Researcher: The target is a bacterial HicB family antitoxin from a type II toxin-antitoxin system: MSHKFTAIVQQHGPFWIGWIVEVPGVNGQGSTRRELLDSLRSALRQTLEMNRDDALAAAEPPYEQEMIEVEAP

The starting binder is a nanobody: QVKLEESGGGSVQTGGSLRLTCAASGRTSSILLVGWFRQAPGKEREFVSGIEWSGSPLGYADSVKGRFTISRDNAKNTVDLQMNSLKPEDTAIYYCAAYGIPYSGSGGKVVTYWGQGTQVTVSS

Backbone model:
Amino acid sequence: MSHKFTAIVQQHGPFWIGWIVEVPGVNGQGSTRRELLDSLRSALRQTLEMNRDDALAAAEPPYEQEMIEVEAP
Amino acid sequence: QVKLEESGGGSVQTGGSLRLTCAASGRTSSILLVGWFRQAPGKEREFVSGIEWSGSPLGYADSVKGRFTISRDNAKNTVDLQMNSLKPEDTAIYYCAAYGIPYSGSGGKVVTYWGQGTQVTVSS
């Protein structure tokens, strides 16, 4: 699995704020850079899991699942 | 848009308590965190405390640690600052500020929304 995501990180006064470039709506915050990154990892995992769960619940059987891998350009 | 309104300010004697409330309205789903700041006459605005919109505190200025508590009311779009053991040096206009990214997935603009402020006066 070679799946990486890009985080934008910014400092706004005493706060760190950022988002994931590849997944719209995944945002994070913290009082330190490390806390921001942890926040982003948690939010990203939750979003990917929810999107997967929602899509699988909506799929009408019969169906199959296949794993595919996309190479980085 | 997000609009913020502070309330709960007033006058109190040294050692007293006040509870400030920051009420958010409008597109509150874009809010990531809220901070409290204060500005005394002739001084620069300074950080007091912050909290994630989800409810986890993000920190306190050293001058208020142990005396102030930030919290979020899950039943309302509000953030509270409980101020205990007040001192004359806490006298200031207190502002709340919300930091958000409007339009989920908009790609890279953090916007800060400010309230109009509420006066806190602590007399000896």

Numbering each chain sequentially, how does it sit?

Modeller: It covers a patch of target strands and loops. Target F15 is surrounded by binder L33 in CDR1, framework F37 and F47, L58 in CDR2 and Y99 in CDR3. Binder L33, Y99 and V110 meet target I17, while binder I101 lies against target W19 and N27. These structures and all binding outcomes are model predictions, so experiments might show something different.

Researcher: The first step changes the binder's L to I at position 32, G to F at 50, G to S at 105 and V to I at 110. What happens?

Modeller: Predicted binding is far weaker, with no reliable pose. Binder G50 originally grazes target F15, and V110 rests on target H12 and I17. Larger side chains may crowd these spots, though no substitution is isolated.

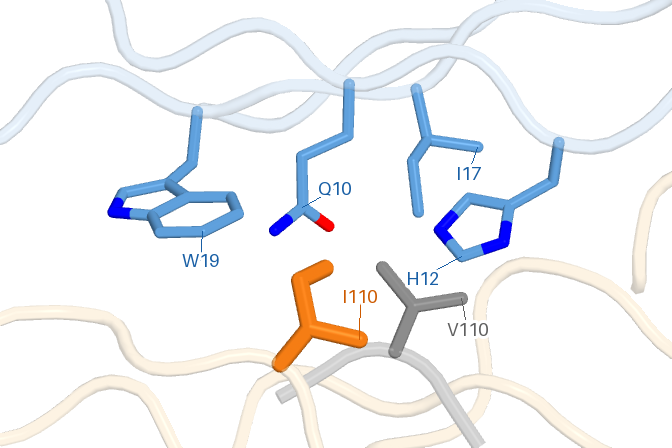
V to I at 110 near target H12 and I17, with the old side chain gray, the new orange and target residues blue. Each close-up shows one of several predicted models, with close polar atoms joined by dashes; a bond that most other predictions lack is treated as absent in the text.

Researcher: What about G to K at 35, Y to F at 99, G to N at 107 and G to D at 108?

Modeller: The modelled interface deteriorates sharply, and placement becomes uncertain. Binder G35 and G108 start out skimming target F15 and W19, respectively. Charges may be poorly tolerated so near those rings.

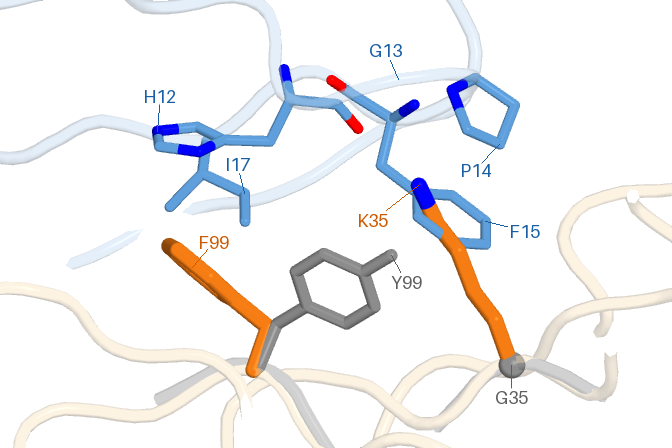
Y to F at 99 and G to K at 35, overlaid on the earlier pose, with target H12, F15 and I17.

Researcher: And L to V at 32 with L to H at 33?

Modeller: That pair is predicted to diminish binding greatly. No dependable pose remains. The binder's L32 normally meets target N27, and L33 spans target F15, I17 and Q29. Shorter valine and polar histidine plausibly cover that surface less well.

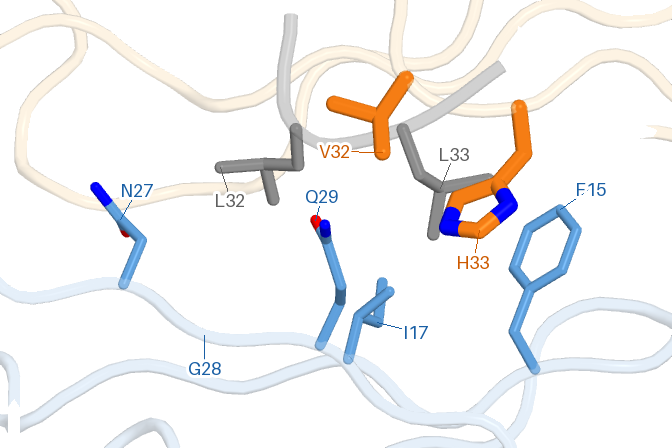
L to H at 33 and L to V at 32, with target F15, I17, N27 and Q29.

Researcher: Next come E to V at 52, L to F at 58, Y to F at 99 and G to K at 107.

Modeller: Predicted binding is weaker. The binder's F58 adds target S31 to its partners, and Y103 gains hydrogen bonds to target G25 and N27, but L33 loses target I17. That hydrophobic loss may outweigh the gains.

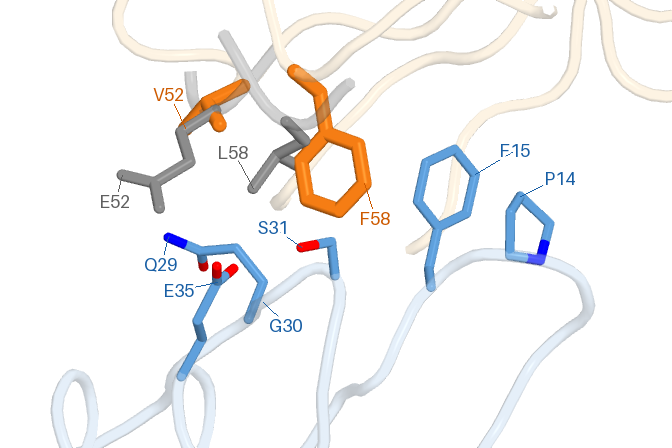
L to F at 58 and E to V at 52, with target F15, Q29, G30 and S31.

Researcher: How about L to Y at 33, G to D at 50, S to T at 104 and G to A at 105?

Modeller: The modelled interface deteriorates badly, leaving no trustworthy pose. Tyrosine may be too bulky for the leucine's place on target F15 and I17, and aspartate could bury a charge beside F15.

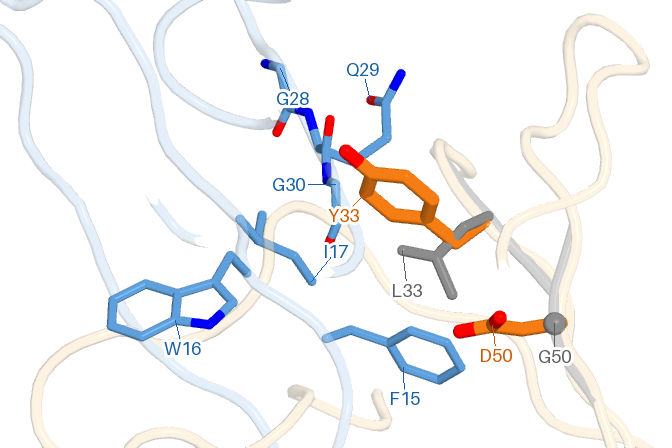
L to Y at 33 and G to D at 50, overlaid on the earlier pose, with target F15, I17 and Q29.

Researcher: Suppose CDR3 takes Y to V at 99, S to P at 104, G to T at 105 and G to N at 108.

Modeller: Predicted binding is much weaker, and the pose is unresolved. Valine probably cannot span target H12, F15 and I17 as the binder's Y99 does. The other substitutions may also restrict the loop.

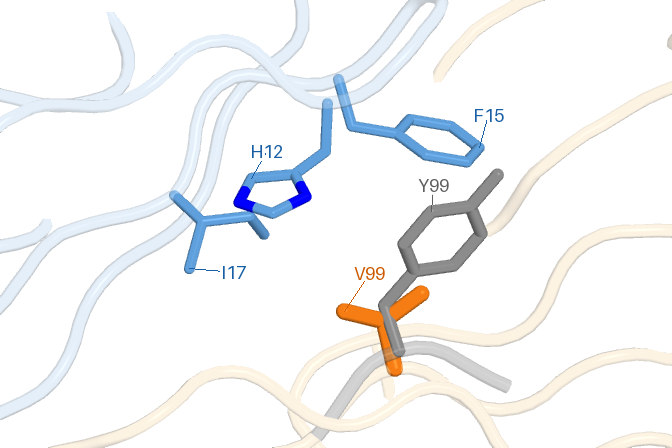
Y to V at 99, with target H12, F15 and I17.

Researcher: What of I to G at 101 with G to A at 107?

Modeller: This is predicted to diminish binding severely, with no clear docking position. Glycine removes the side chain lying against target W19 and N27. That seems the likelier cause, since binder G107 has no lasting target contact.

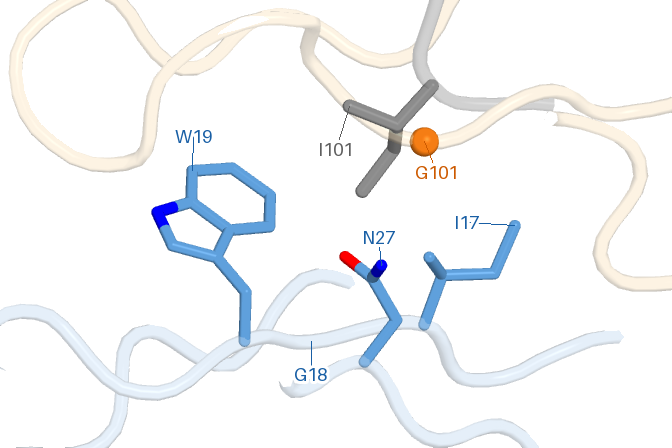
I to G at 101, with target W19 and N27.

Researcher: And S to R at 104 with G to V at 108?

Modeller: The modelled interface improves, making this the running best. Binder V108 rests on target W19, which glycine only brushes, probably giving the ring a useful hydrophobic partner. Binder R104 has no stable contact, but Y103 now lies against target G25 and hydrogen bonds to its backbone and to target N27.

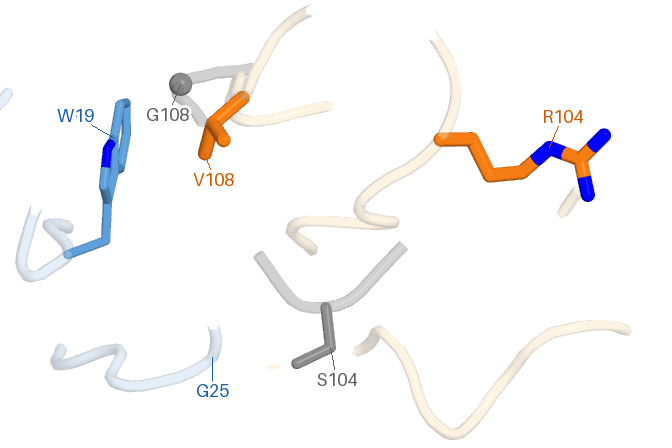
G to V at 108 and S to R at 104, with target W19 and G25.

Researcher: From there, what about I to V at 101 and V to P at 108?

Modeller: Predicted binding is weaker. Both new residues still touch target W19, but binder Y103 loses its hold on target G25 and its hydrogen bond to N27. A subtle loop shift may be responsible.

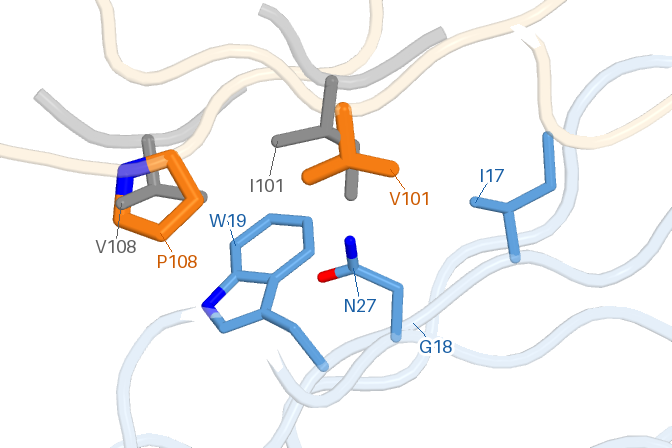
I to V at 101 and V to P at 108, with target W19 and N27.

Researcher: The next step has L to F at 32, L to N at 33, L to K at 58 and V to Y at 108.

Modeller: The modelled interface deteriorates drastically, and no convincing pose emerges. Two binder leucines that flank target F15 become polar or charged, which likely undermines its hydrophobic surroundings.

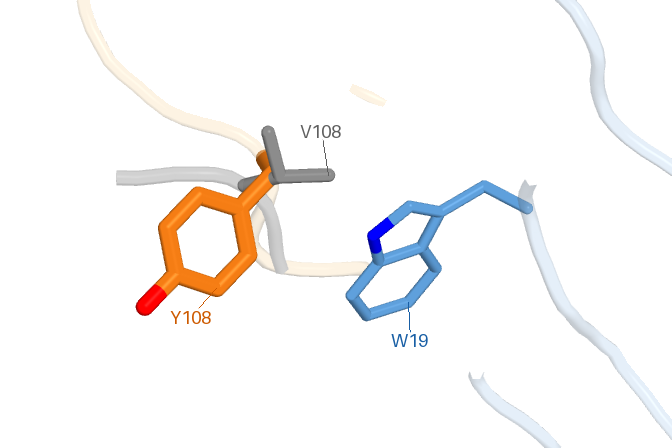
V to Y at 108, overlaid on the earlier pose, with target W19.

Researcher: What about R to S at 104 with V to P at 108?

Modeller: Predicted binding is essentially unchanged, so the running best stays. Binder P108 keeps the contact with target W19, while I101 picks up target I17 and Y103 target P24. With serine restored, this suggests the earlier gain comes from position 108 rather than the arginine.

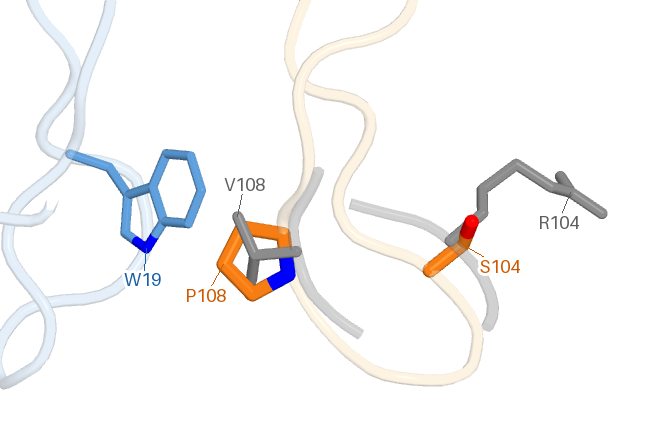
V to P at 108 and R to S at 104, with target W19.

Researcher: Now take L to P at 33, L to F at 58, Y to F at 99 and I to N at 101.

Modeller: The set is predicted to diminish binding heavily, and the binder cannot be placed reliably. Proline may distort CDR1 beside target F15, while asparagine offers target W19 a polar neighbour in place of a hydrophobic one.

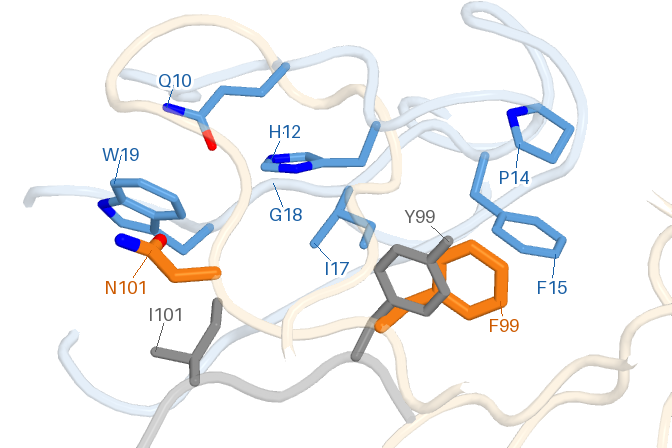
I to N at 101 and Y to F at 99, overlaid on the earlier pose, with target F15, I17 and W19.

Researcher: And L to Y at 33, L to M at 58, V to T at 108 and V to I at 110?

Modeller: Predicted binding is far weaker, without a settled pose. The original residues cover target F15, I17 and W19. The replacements stay largely hydrophobic, so shape may matter too.

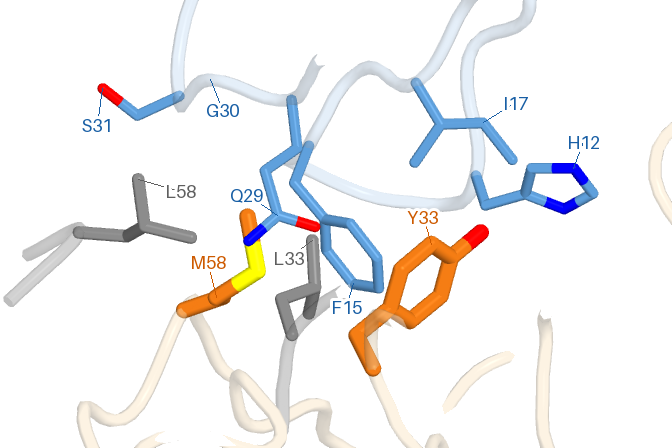
L to Y at 33 and L to M at 58, with target F15, I17, Q29 and G30.

Researcher: What follows from I to V at 101, P to K at 102, V to P at 108 and T to V at 112?

Modeller: These are predicted to boost binding, and they carry forward. Binder V101 and P108 stay on target W19, while Y103 keeps its hydrogen bonds and adds target P24. Alone, the substitutions at 101 and 108 weaken predicted binding, so K102, V112 or both make the difference. Neither touches the target steadily, so they may act through loop shape.

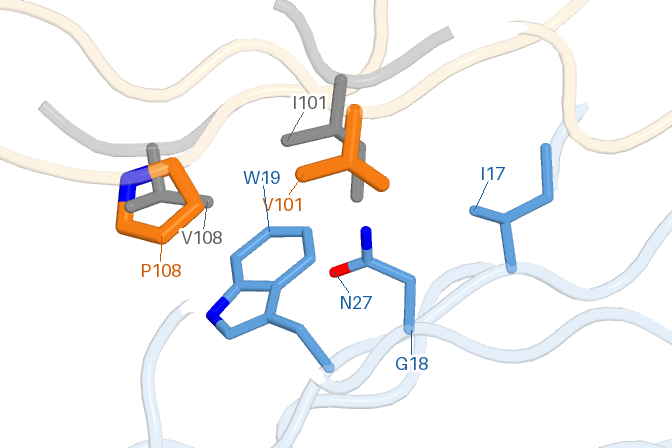
I to V at 101 and V to P at 108, with target W19 and N27.

Researcher: Then L to I at 33, E to T at 52, Y to F at 103 and V to M at 110?

Modeller: The modelled interface deteriorates greatly. Binder positions 33, 52 and 110 keep their partners, but F103 lacks tyrosine's hydroxyl and loses the hydrogen bonds to target G25 and N27. That is a plausible cause, though not an isolated one.

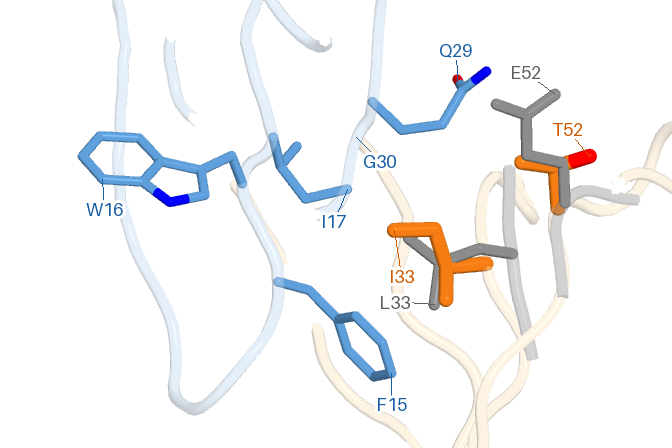
L to I at 33 and E to T at 52, with target F15, I17 and Q29.

Researcher: How about E to A at 52, S to K at 56, G to L at 100 and R to S at 104?

Modeller: Predicted binding is stronger, and this becomes the running best. Binder K56 forms a salt bridge with target E35, where serine has no steady partner. Binder A52 still meets target Q29, and shedding its negative charge may help near E35. Binder L100 and S104 have no steady contacts, and F37 loses target P14. Credit cannot be divided among the substitutions.

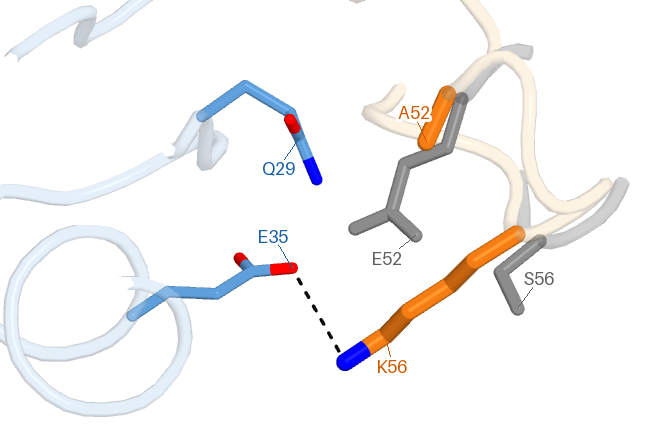
E to A at 52 and S to K at 56, with target Q29 and E35.

Researcher: What does L to F at 58 with V to H at 110 do?

Modeller: It is predicted to diminish binding sharply, leaving the pose in doubt. Rings may fit poorly where binder L58 meets target F15 and G30 and where V110 meets target H12 and I17.

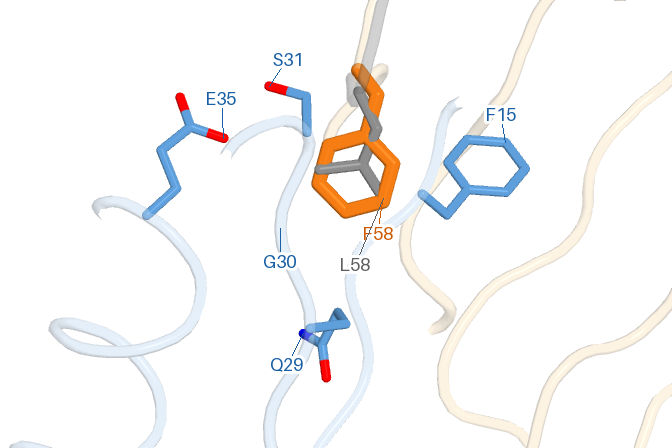
L to F at 58, with target F15, Q29 and G30.

Researcher: And K to H at 56 with V to H at 110?

Modeller: Predicted binding is much weaker. Binder H56 trades the salt bridge with target E35 for a hydrogen bond. Binder H110 hydrogen bonds to target H12 but leaves I17. The new bonds apparently cannot replace the charge pairing and hydrophobic contact.

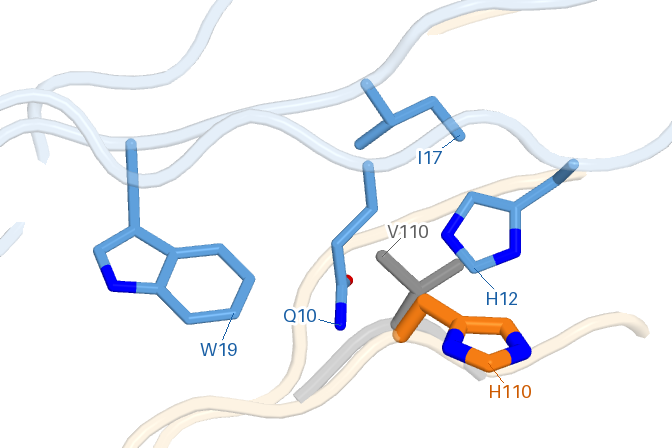
V to H at 110, with target H12 and I17.

Researcher: What about L to I at 32, P to I at 57, V to I at 101 and P to S at 108?

Modeller: The modelled interface deteriorates. Binder I32 adds target Q29 and I101 adds target I17, while S108 stays on target W19. However, binder Y103 shifts toward W19, losing target P24 and G25 and the backbone hydrogen bond, which may explain the decline.

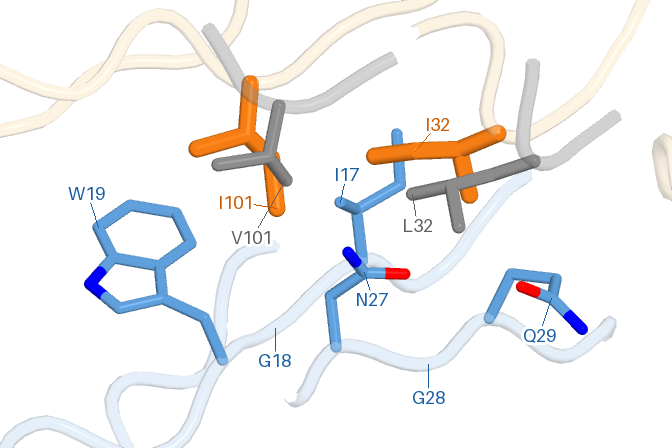
V to I at 101 and L to I at 32, with target I17, W19, N27 and Q29.

Researcher: Which design comes out best overall?

Modeller: The one from the step introducing K56. Its predicted binding is far stronger than the starting design's, with moderate confidence in the interface. Its sequence is: QVKLEESGGGSVQTGGSLRLTCAASGRTSSILLVGWFRQAPGKEREFVSGIAWSGKPLGYADSVKGRFTISRDNAKNTVDLQMNSLKPEDTAIYYCAAYLVKYSGSGPKVVVYWGQGTQVTVSS

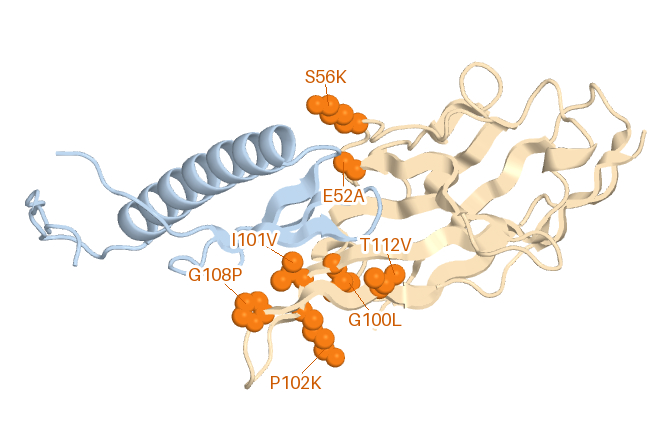
The final complex, target pale blue and binder pale orange, with side chains that differ from the start as orange spheres.

Researcher: So what does this target want from a binder?

Modeller: The predictions favor close-fitting hydrophobic cover for target F15 and I17, supplied by binder L33, F37, F47, L58, Y99 and V110. Target W19 suits compact nonpolar side chains at binder positions 101 and 108, with valine and proline depending on the surrounding loop. At the edges, the predictions favor tyrosine at binder 103, hydrogen bonding to target N27 and the G25 backbone, and lysine at binder 56, opposite target E35.

They argue against adding bulk or polarity at binder 33, 58 and 110, replacing the glycines beside target F15 with large or charged residues, stripping the side chain from 101, or dislodging Y103. Because these substitutions come in groups, the overall pattern is firmer than the verdict on any single residue.